An arginine sits in a loop of our target, a DUF6950 domain-containing protein from Enterobacteriaceae, and the light and heavy chains of an antibody Fv each meet it with an aspartate.

Here is the target sequence: MLNQDYIKQALITDFINETVGHQFEYGKYDCNLQMVKLVDILTGSDHYQKLHNKYSCPKTGFALSKKEIGFTDTMSFINHYFDQEELPSFDNGNILVFSQKQRNKKTYHVALVYSGYALAVNGRGVYQMVPASMVEYESSWRIKPCQ

And here is the starting antibody: VH: QVQLPESGPRLVKPSETLSLTCSVSGESINSRYAWWTWIRQHPGKGLEWIGNIEYTGTTDYSPSLKTRLTISIDTSKNQFYLRLNSATAADTAVYYCARHGLPKIRDKSSYLTMDVWGQGTTVTVSS VL: DIVMTQSPLSLPVTPGEPASISCRSSQSLPEYTAVNSIDWYLQKPGQSPQLLIYLVAFRFSGVPDRFSGSGSGTYFTLKISRVEAEDVGVYYCMQISLNTDTFGQGTKVEIK

Modelled complex:
């Protein structure tokens, strides 16, 4: 019970720190993979290993996700595992969601919240931890209760 | 305490190569949790970014200097280097090295880009 | 090339009064960046530059709370709520971009 919580905390913080200092790269160091890894740690699923190092762009990543884990896009995954918060709590394991329109296509990005910080890509394109309040998010989401 | 003393010849002749060393103490440069930077400041002028280097040897260079510029790193000596070929009087400046820190969870010692600067070394390019 | 434009370039002040410096970037960040990597530095006379503000709005350790930063997109501001004599020097903004770092021209703050 409490030992399980310590194990999950260690796994999440180790994953975050392994990501810090790496360049954003689809299929290796991207925000969808981070969210997938978080969910695996919290729920005991095995999605991450089915995706990691197996795609190099958003299109092939979403096709692989549909094939291997059954989710066609970022928001369908979020809606399955997370509940939207009316006000951001910045609790451990929350995610902040933002979007950008590129070439008439809206793409969603996430920032993983832990210890009051968010795992975010800086201006260099490198992952670092920043205060969670600095992220210009559109919505905030909490992991669903145990299922 | 991280310190970044700059060193190298203070007088360089025109057309020769300007070469500087930044010696890092108090921290290993063999780490992805920082990158290393050269900056200069011409007499009476503002700061000019020269370039960055990571422990892997990956660099980013100022577009205006890129054709003459080489930045290199030696992780075994904990040093990184600036080479600027074909020096002219316009390269006379104070040269600084600096650290860009990359914060991680449970290590709150640095959240900062250029949180540590060297004291600077003046290089004069003159015949 | 990315350009950071500071305004004003010279700012004479009376101690106890507020001061404001702006910085405008010629380029916005890539779609996947979640934060603006904008720093502010002060170079006091005869010294190396020192960090004041990072990530637009966060004060570096030991920086007095009379200093504050704000902004978004391509426009950023440093404010000093009540200027003190020790605040004289040249202030620089800097943007970290994908493959370049770019300083503004500097704003010289001096006592009238």

Numbering runs sequentially along each chain; H: and L: mark the antibody's heavy and light chains, and target residues have no prefix. That arginine is R124, and its partners are H:D60 and L:D101. Nearby, CDR-L1 lies along A120 to G123, while CDR-H1 and CDR-H3 reach the helix carrying N17. Every structure here is predicted, and every effect comes from comparing modelled interfaces, so nothing has been measured.

Our first trial is L:V35F, and it comes out ahead in the prediction. The valine, in CDR-L1, touches N122, V130 and V135. Phenylalanine gives up V135 but keeps the others and extends to A120, V121 and Q128, so a broad ring probably covers this strand surface better. The surroundings adjust: H:N52 gains a hydrogen bond to R124, while L:A34 loses its contact with A120 and its backbone bond to V121. We carry the phenylalanine forward.

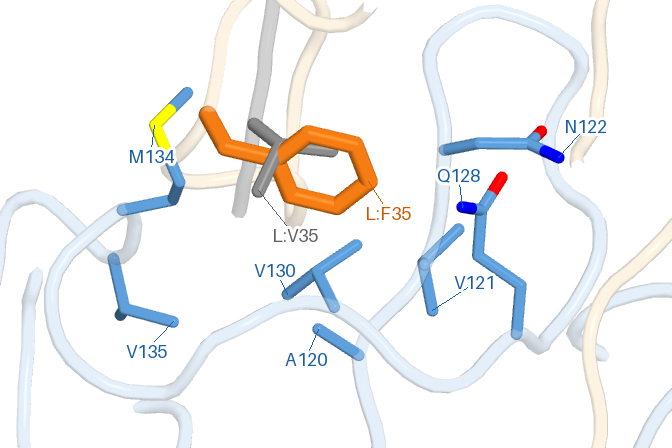
L:V35F beside A120, V121, N122, Q128 and V130, with the old side chain gray, the new one orange and target residues blue. Throughout, dashed lines are the polar contacts of just the one model drawn; the text goes by what most predictions agree on, which may be fewer bonds.

Next comes H:K108G in CDR-H3, and computed binding drops sharply. The lysine only grazes Y117, yet with glycine the model cannot place the antibody reliably. So faint a contact does not explain this; perhaps glycine makes the long loop too flexible. We keep the lysine.

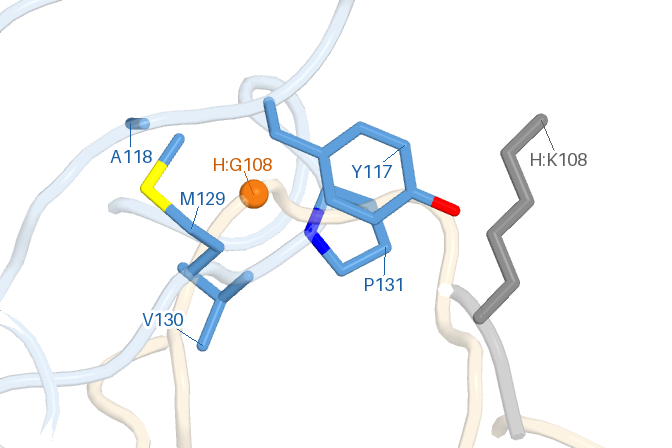
H:K108G near Y117 and M129, with the variant laid onto the earlier design's pose.

With L:D101E in CDR-L3, computed binding goes down. Glutamate still forms the salt bridge with R124, but H:N52 and the backbone of L:S97 lose their hydrogen bonds to that arginine. The charge is the same, so the longer side chain likely disturbs how these partners fit together. Aspartate stays.

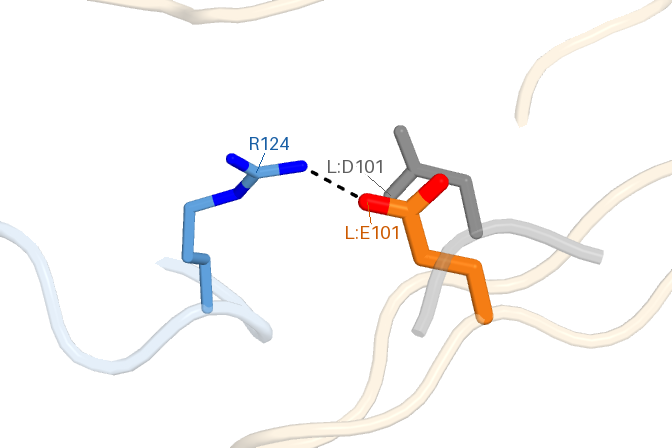
L:D101E and the target's R124.

Back in CDR-L1, L:T33Y falls behind the best design so far in the prediction. Threonine hydrogen-bonds to the backbone of V121. Tyrosine instead lies against N122 and G123 and bonds to the G123 backbone, while H:N52 lets go of R124. The ring may be too bulky this close to the target's main chain, and we leave it out.

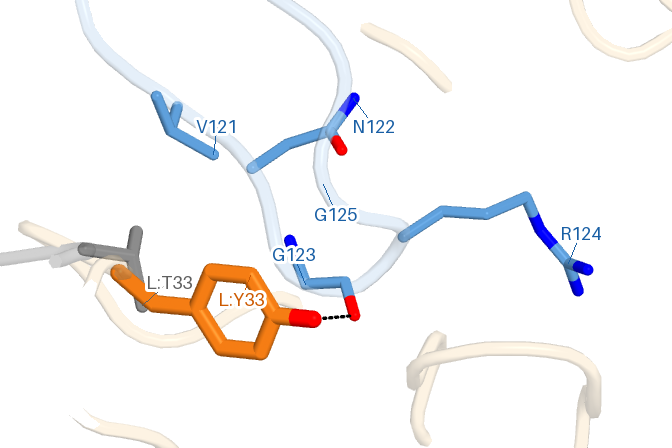
L:T33Y beside the stretch from V121 to G125.

The combination H:P103Y/L:F58L/L:S97E leaves computed binding about level. In CDR-H3, tyrosine trades the proline's contact with Q128 for Y117 and M129. In CDR-L2, leucine covers P131 and M134 as phenylalanine did. In CDR-L3, glutamate offers R124 an opposite charge but hardly reaches it, and the backbone bond is lost. Elsewhere, H:R32 gains a bond to H22, while H:N52 leaves R124 and H:L112 leaves N122. Gains and losses may cancel, and none of these substitutions is kept.

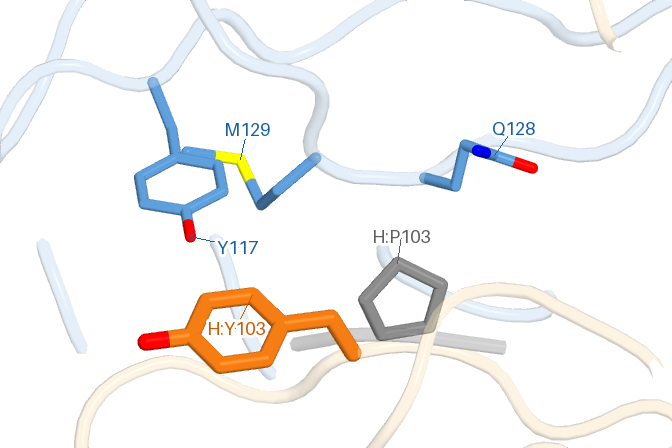
H:P103Y with Y117, Q128 and M129.

L:P30Y in CDR-L1 also makes little difference to the prediction. The proline rests against G123 and its backbone bonds to Q100, whereas tyrosine merely brushes G123. L:T33 picks up contact with N122, but H:L112 loses it, and the bonds from H:N52 and L:S97 to R124 disappear. The contacts do not explain why this costs so little. Proline remains.

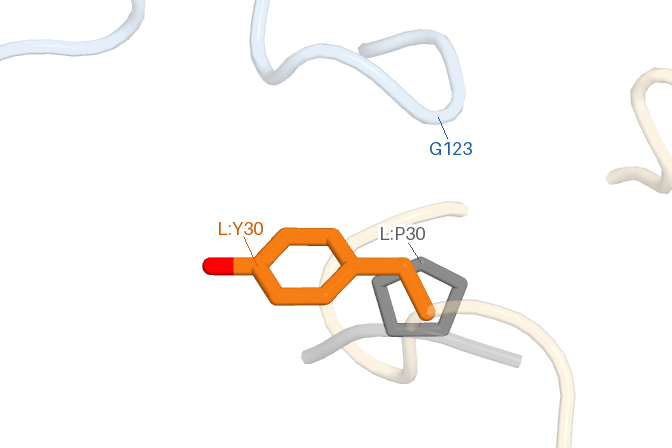
L:P30Y next to G123.

Now take H:R32L in CDR-H1, which comes out far behind in the prediction. The arginine makes a salt bridge with E18, hydrogen-bonds to the backbone of N17, E18 and V20, and lies against G21 and H22. Leucine finds no lasting contact. H:Y33 now touches G21, but both it and H:I105 lose their bonds to N17. The end of a helix exposes carbonyl oxygens, which suit a positive hydrogen-bond donor, and that is probably why a hydrocarbon cannot stand in. We retain the arginine.

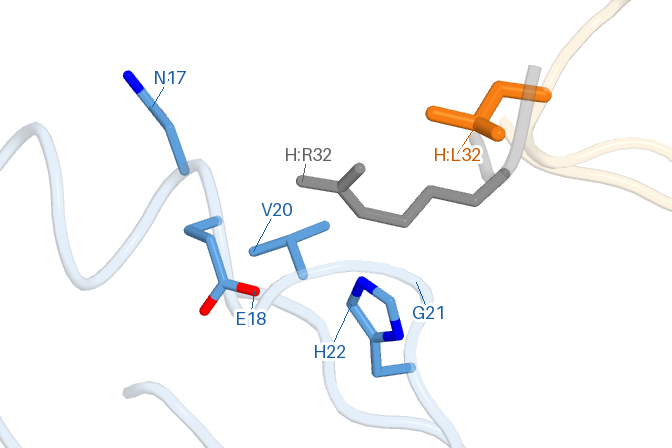
H:R32L with N17, E18, V20, G21 and H22.

Computed binding falls steeply with H:N52R/L:Y32S/L:D101E, and no dependable pose emerges. Beforehand, H:N52 in CDR-H2 bonds to R124, L:D101 pairs with its charge, and L:Y32 in CDR-L1 touches F24, H109 and V121, with a backbone bond to Q100. A new arginine could repel R124, serine removes an aromatic surface, and glutamate has already fallen behind on its own. We cannot apportion the loss, and the set is dropped.

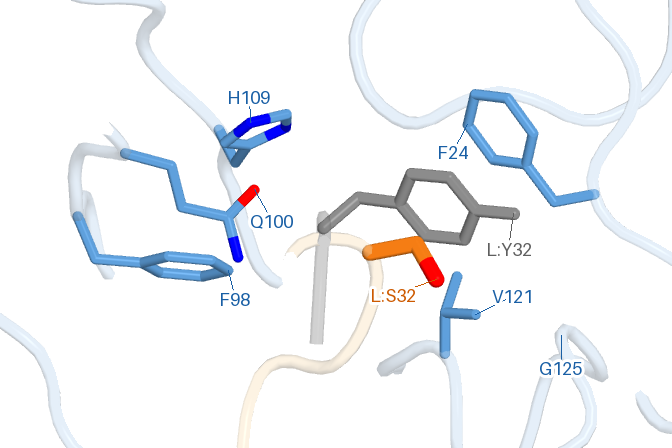
L:Y32S among F24, F98, Q100, H109 and V121.

We turn to L:A34P in CDR-L1, and computed binding goes up. At this stage the alanine touches F98 and shares a backbone hydrogen bond with E136. Proline keeps both and adds A120 and V135. L:T33 also gains contact with N122 as H:L112 loses it. The compact ring seems to fill a small hydrophobic hollow, and may stiffen the loop too. Proline joins L:F35 in the best design so far.

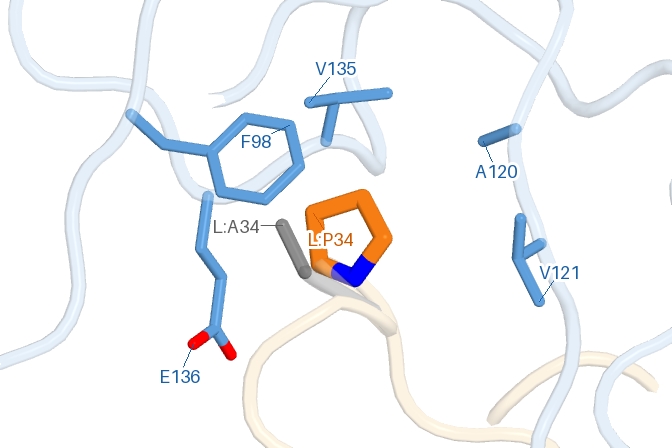
L:A34P with F98, A120, V121, V135 and E136.

One position along, L:F35I lands far behind in the prediction. Isoleucine keeps V121, N122 and V130 but exchanges A120 and Q128 for V135, much like the original valine. L:S37 gains a bond to the G123 backbone, but H:N52 loses R124 and L:T33 loses N122. Both branched side chains trail phenylalanine, suggesting that this surface needs the ring's reach and flat shape as well as its hydrophobicity. Phenylalanine holds its place.

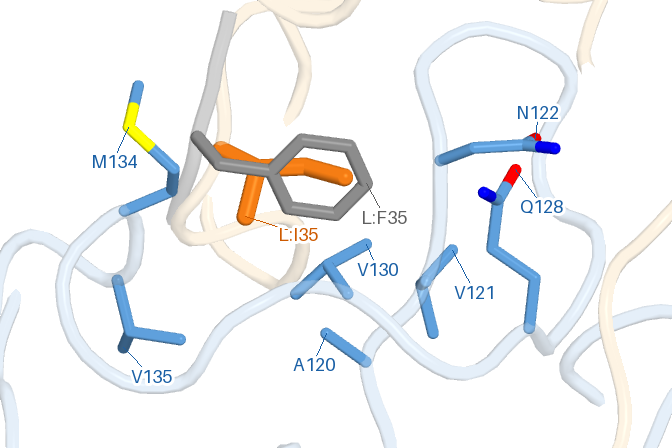
L:F35I facing A120, V121, N122, Q128, V130 and V135.

The trial of L:T33V/L:S97G/L:L98P raises computed binding. Valine, about the size of threonine, gives up hydrogen bonds to the V121 and N122 backbone and nestles against V121, N122 and G123. In CDR-L3, glycine preserves the backbone bond to R124. Proline, which has no amide hydrogen, loses the leucine's backbone bond to G123 and only skims the loop. L:L29 gains contact with G123. A closer fit may outweigh the lost bonds, but no single substitution can take the credit. All three go forward.

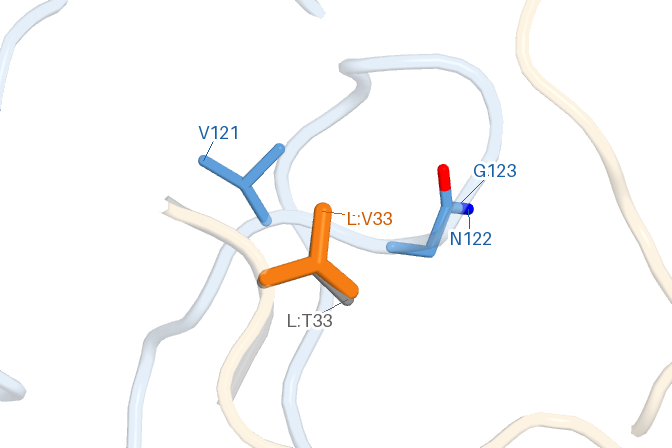
L:T33V against V121, N122 and G123.

With L:S37D in CDR-L1, the prediction hardly moves. Serine makes only glancing contact with N122, while aspartate hydrogen-bonds to the G123 backbone. The new bond may just repay the cost of drawing a charged group out of water. We stay with serine.

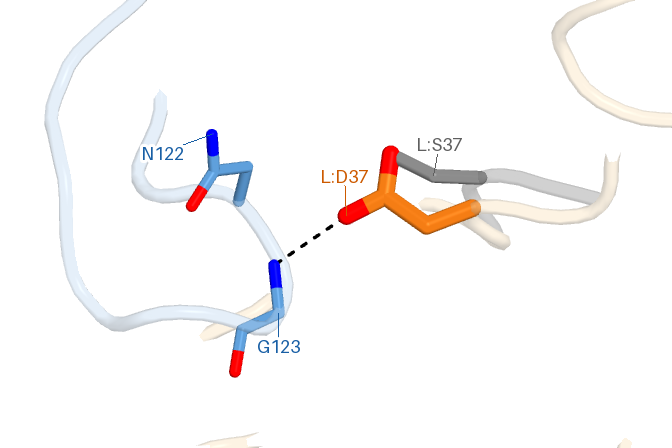
L:S37D near N122 and G123.

For L:Y32N, computed binding is essentially unchanged. Tyrosine rests on H109 and V121, and the smaller, polar asparagine only brushes these and F98. Evidently the ring's contacts add little here, though with no gain from replacing it, we keep the tyrosine.

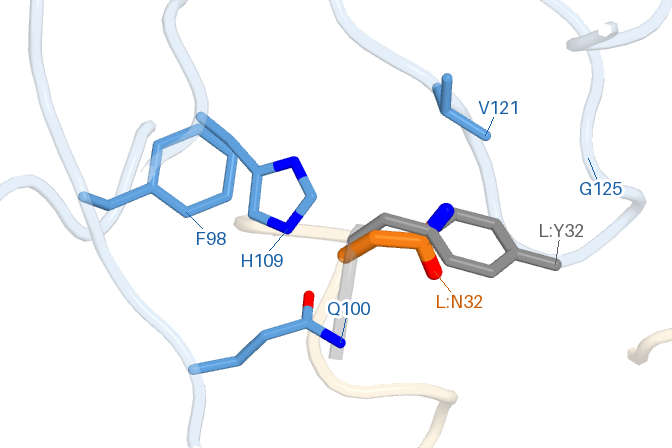
L:Y32N with F98, Q100, H109 and V121.

L:V33F sends computed binding a long way down. Phenylalanine keeps the valine's contacts with V121, N122 and G123 and even adds G125, but L:L29 loses G123 and L:Y32 loses V121. Recalling the tyrosine tried here, we can infer that a large ring pushes neighboring residues out of position. Valine is retained.

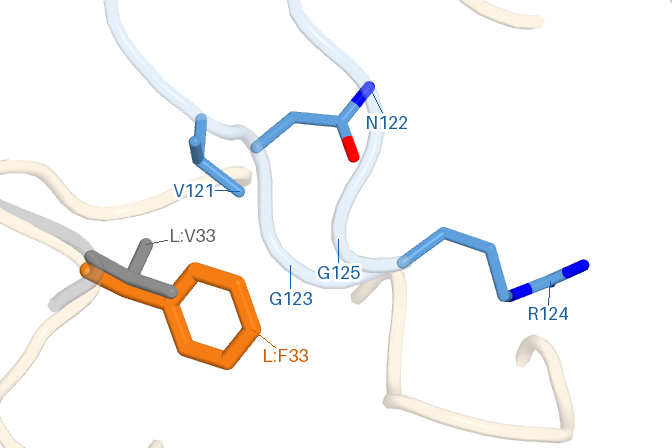
L:V33F along the stretch from V121 to G125.

Together, H:K108G/L:Y32N/L:S37D come out well behind in the prediction, by a wide margin. Before the change, the lysine lies against Y117, the tyrosine against H109 and V121, and the serine just reaches N122; afterward, the model settles on no trustworthy arrangement. Each light-chain substitution is neutral alone, while H:K108G alone caused the same kind of failure in an earlier design, making it the likeliest cause. We adopt none of them.

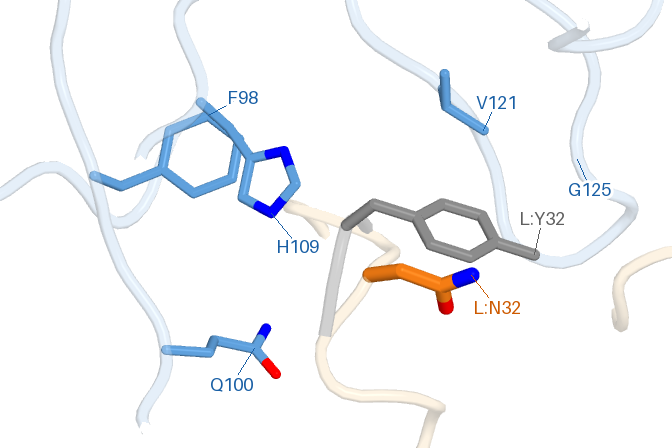
L:Y32N near F98, H109 and V121, with the variant laid onto the earlier design's pose.

With L:P34Y, computed binding goes down heavily. Tyrosine keeps F98 and A120, reaches H109, V110 and A111, and hydrogen-bonds to the V110 backbone. But it loses V135, and its own backbone bond switches from E136 to V121. Despite the wider reach, the ring is probably too large for a hollow that accommodates alanine and proline. Proline stays.

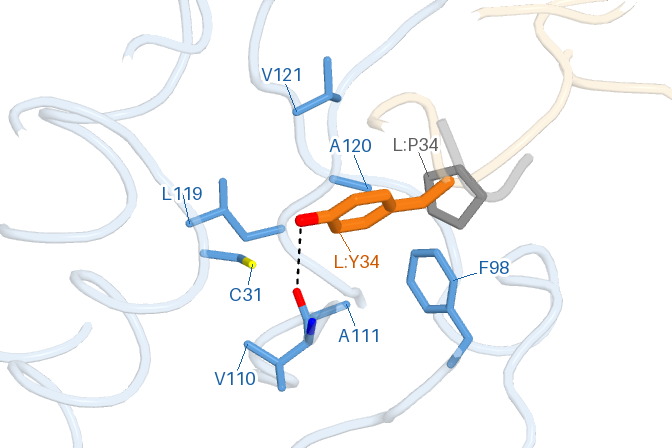
L:P34Y among F98, V110, A111, A120 and V121.

The best design overall therefore carries L:T33V/L:A34P/L:V35F/L:S97G/L:L98P, with the heavy chain unchanged. It is far ahead of the start in predicted binding, and its interface is modelled with confidence.

Here is its sequence: VH: QVQLPESGPRLVKPSETLSLTCSVSGESINSRYAWWTWIRQHPGKGLEWIGNIEYTGTTDYSPSLKTRLTISIDTSKNQFYLRLNSATAADTAVYYCARHGLPKIRDKSSYLTMDVWGQGTTVTVSS VL: DIVMTQSPLSLPVTPGEPASISCRSSQSLPEYVPFNSIDWYLQKPGQSPQLLIYLVAFRFSGVPDRFSGSGSGTYFTLKISRVEAEDVGVYYCMQIGPNTDTFGQGTKVEIK

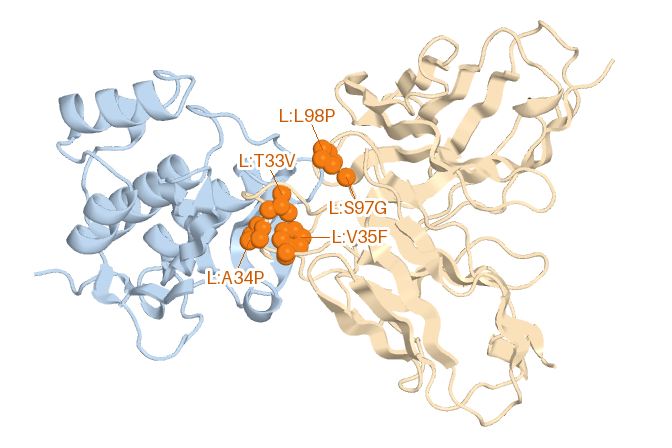
The whole final complex, with the target pale blue, the antibody pale orange and side chains that differ from the start as orange spheres.

So what does this target want? In CDR-L1, the predictions favor a small side chain at L:33 against V121 to G123, a compact proline at L:34 beside F98, A120 and V135, and a phenylalanine at L:35 spanning A120 to V130. Around R124 they favor the short aspartate at L:101, accompanied by H:D60 and H:N52, and they accept L:G97 and L:P98 as a package with L:V33. At the helix end they favor arginine at H:32 for E18 and the exposed backbone. H:I105 lies against that helix and L:F58 against P131 and M134, though neither was tested alone.

The predictions tolerate the single substitutions tried at L:30, L:32 and L:37. They argue against aromatic rings at L:33 or L:34, branched aliphatic side chains at L:35, a longer acid at L:101, leucine at H:32 and glycine at H:108. Above all, they favor side chains sized to their place, since an added contact can come at a neighbor's expense.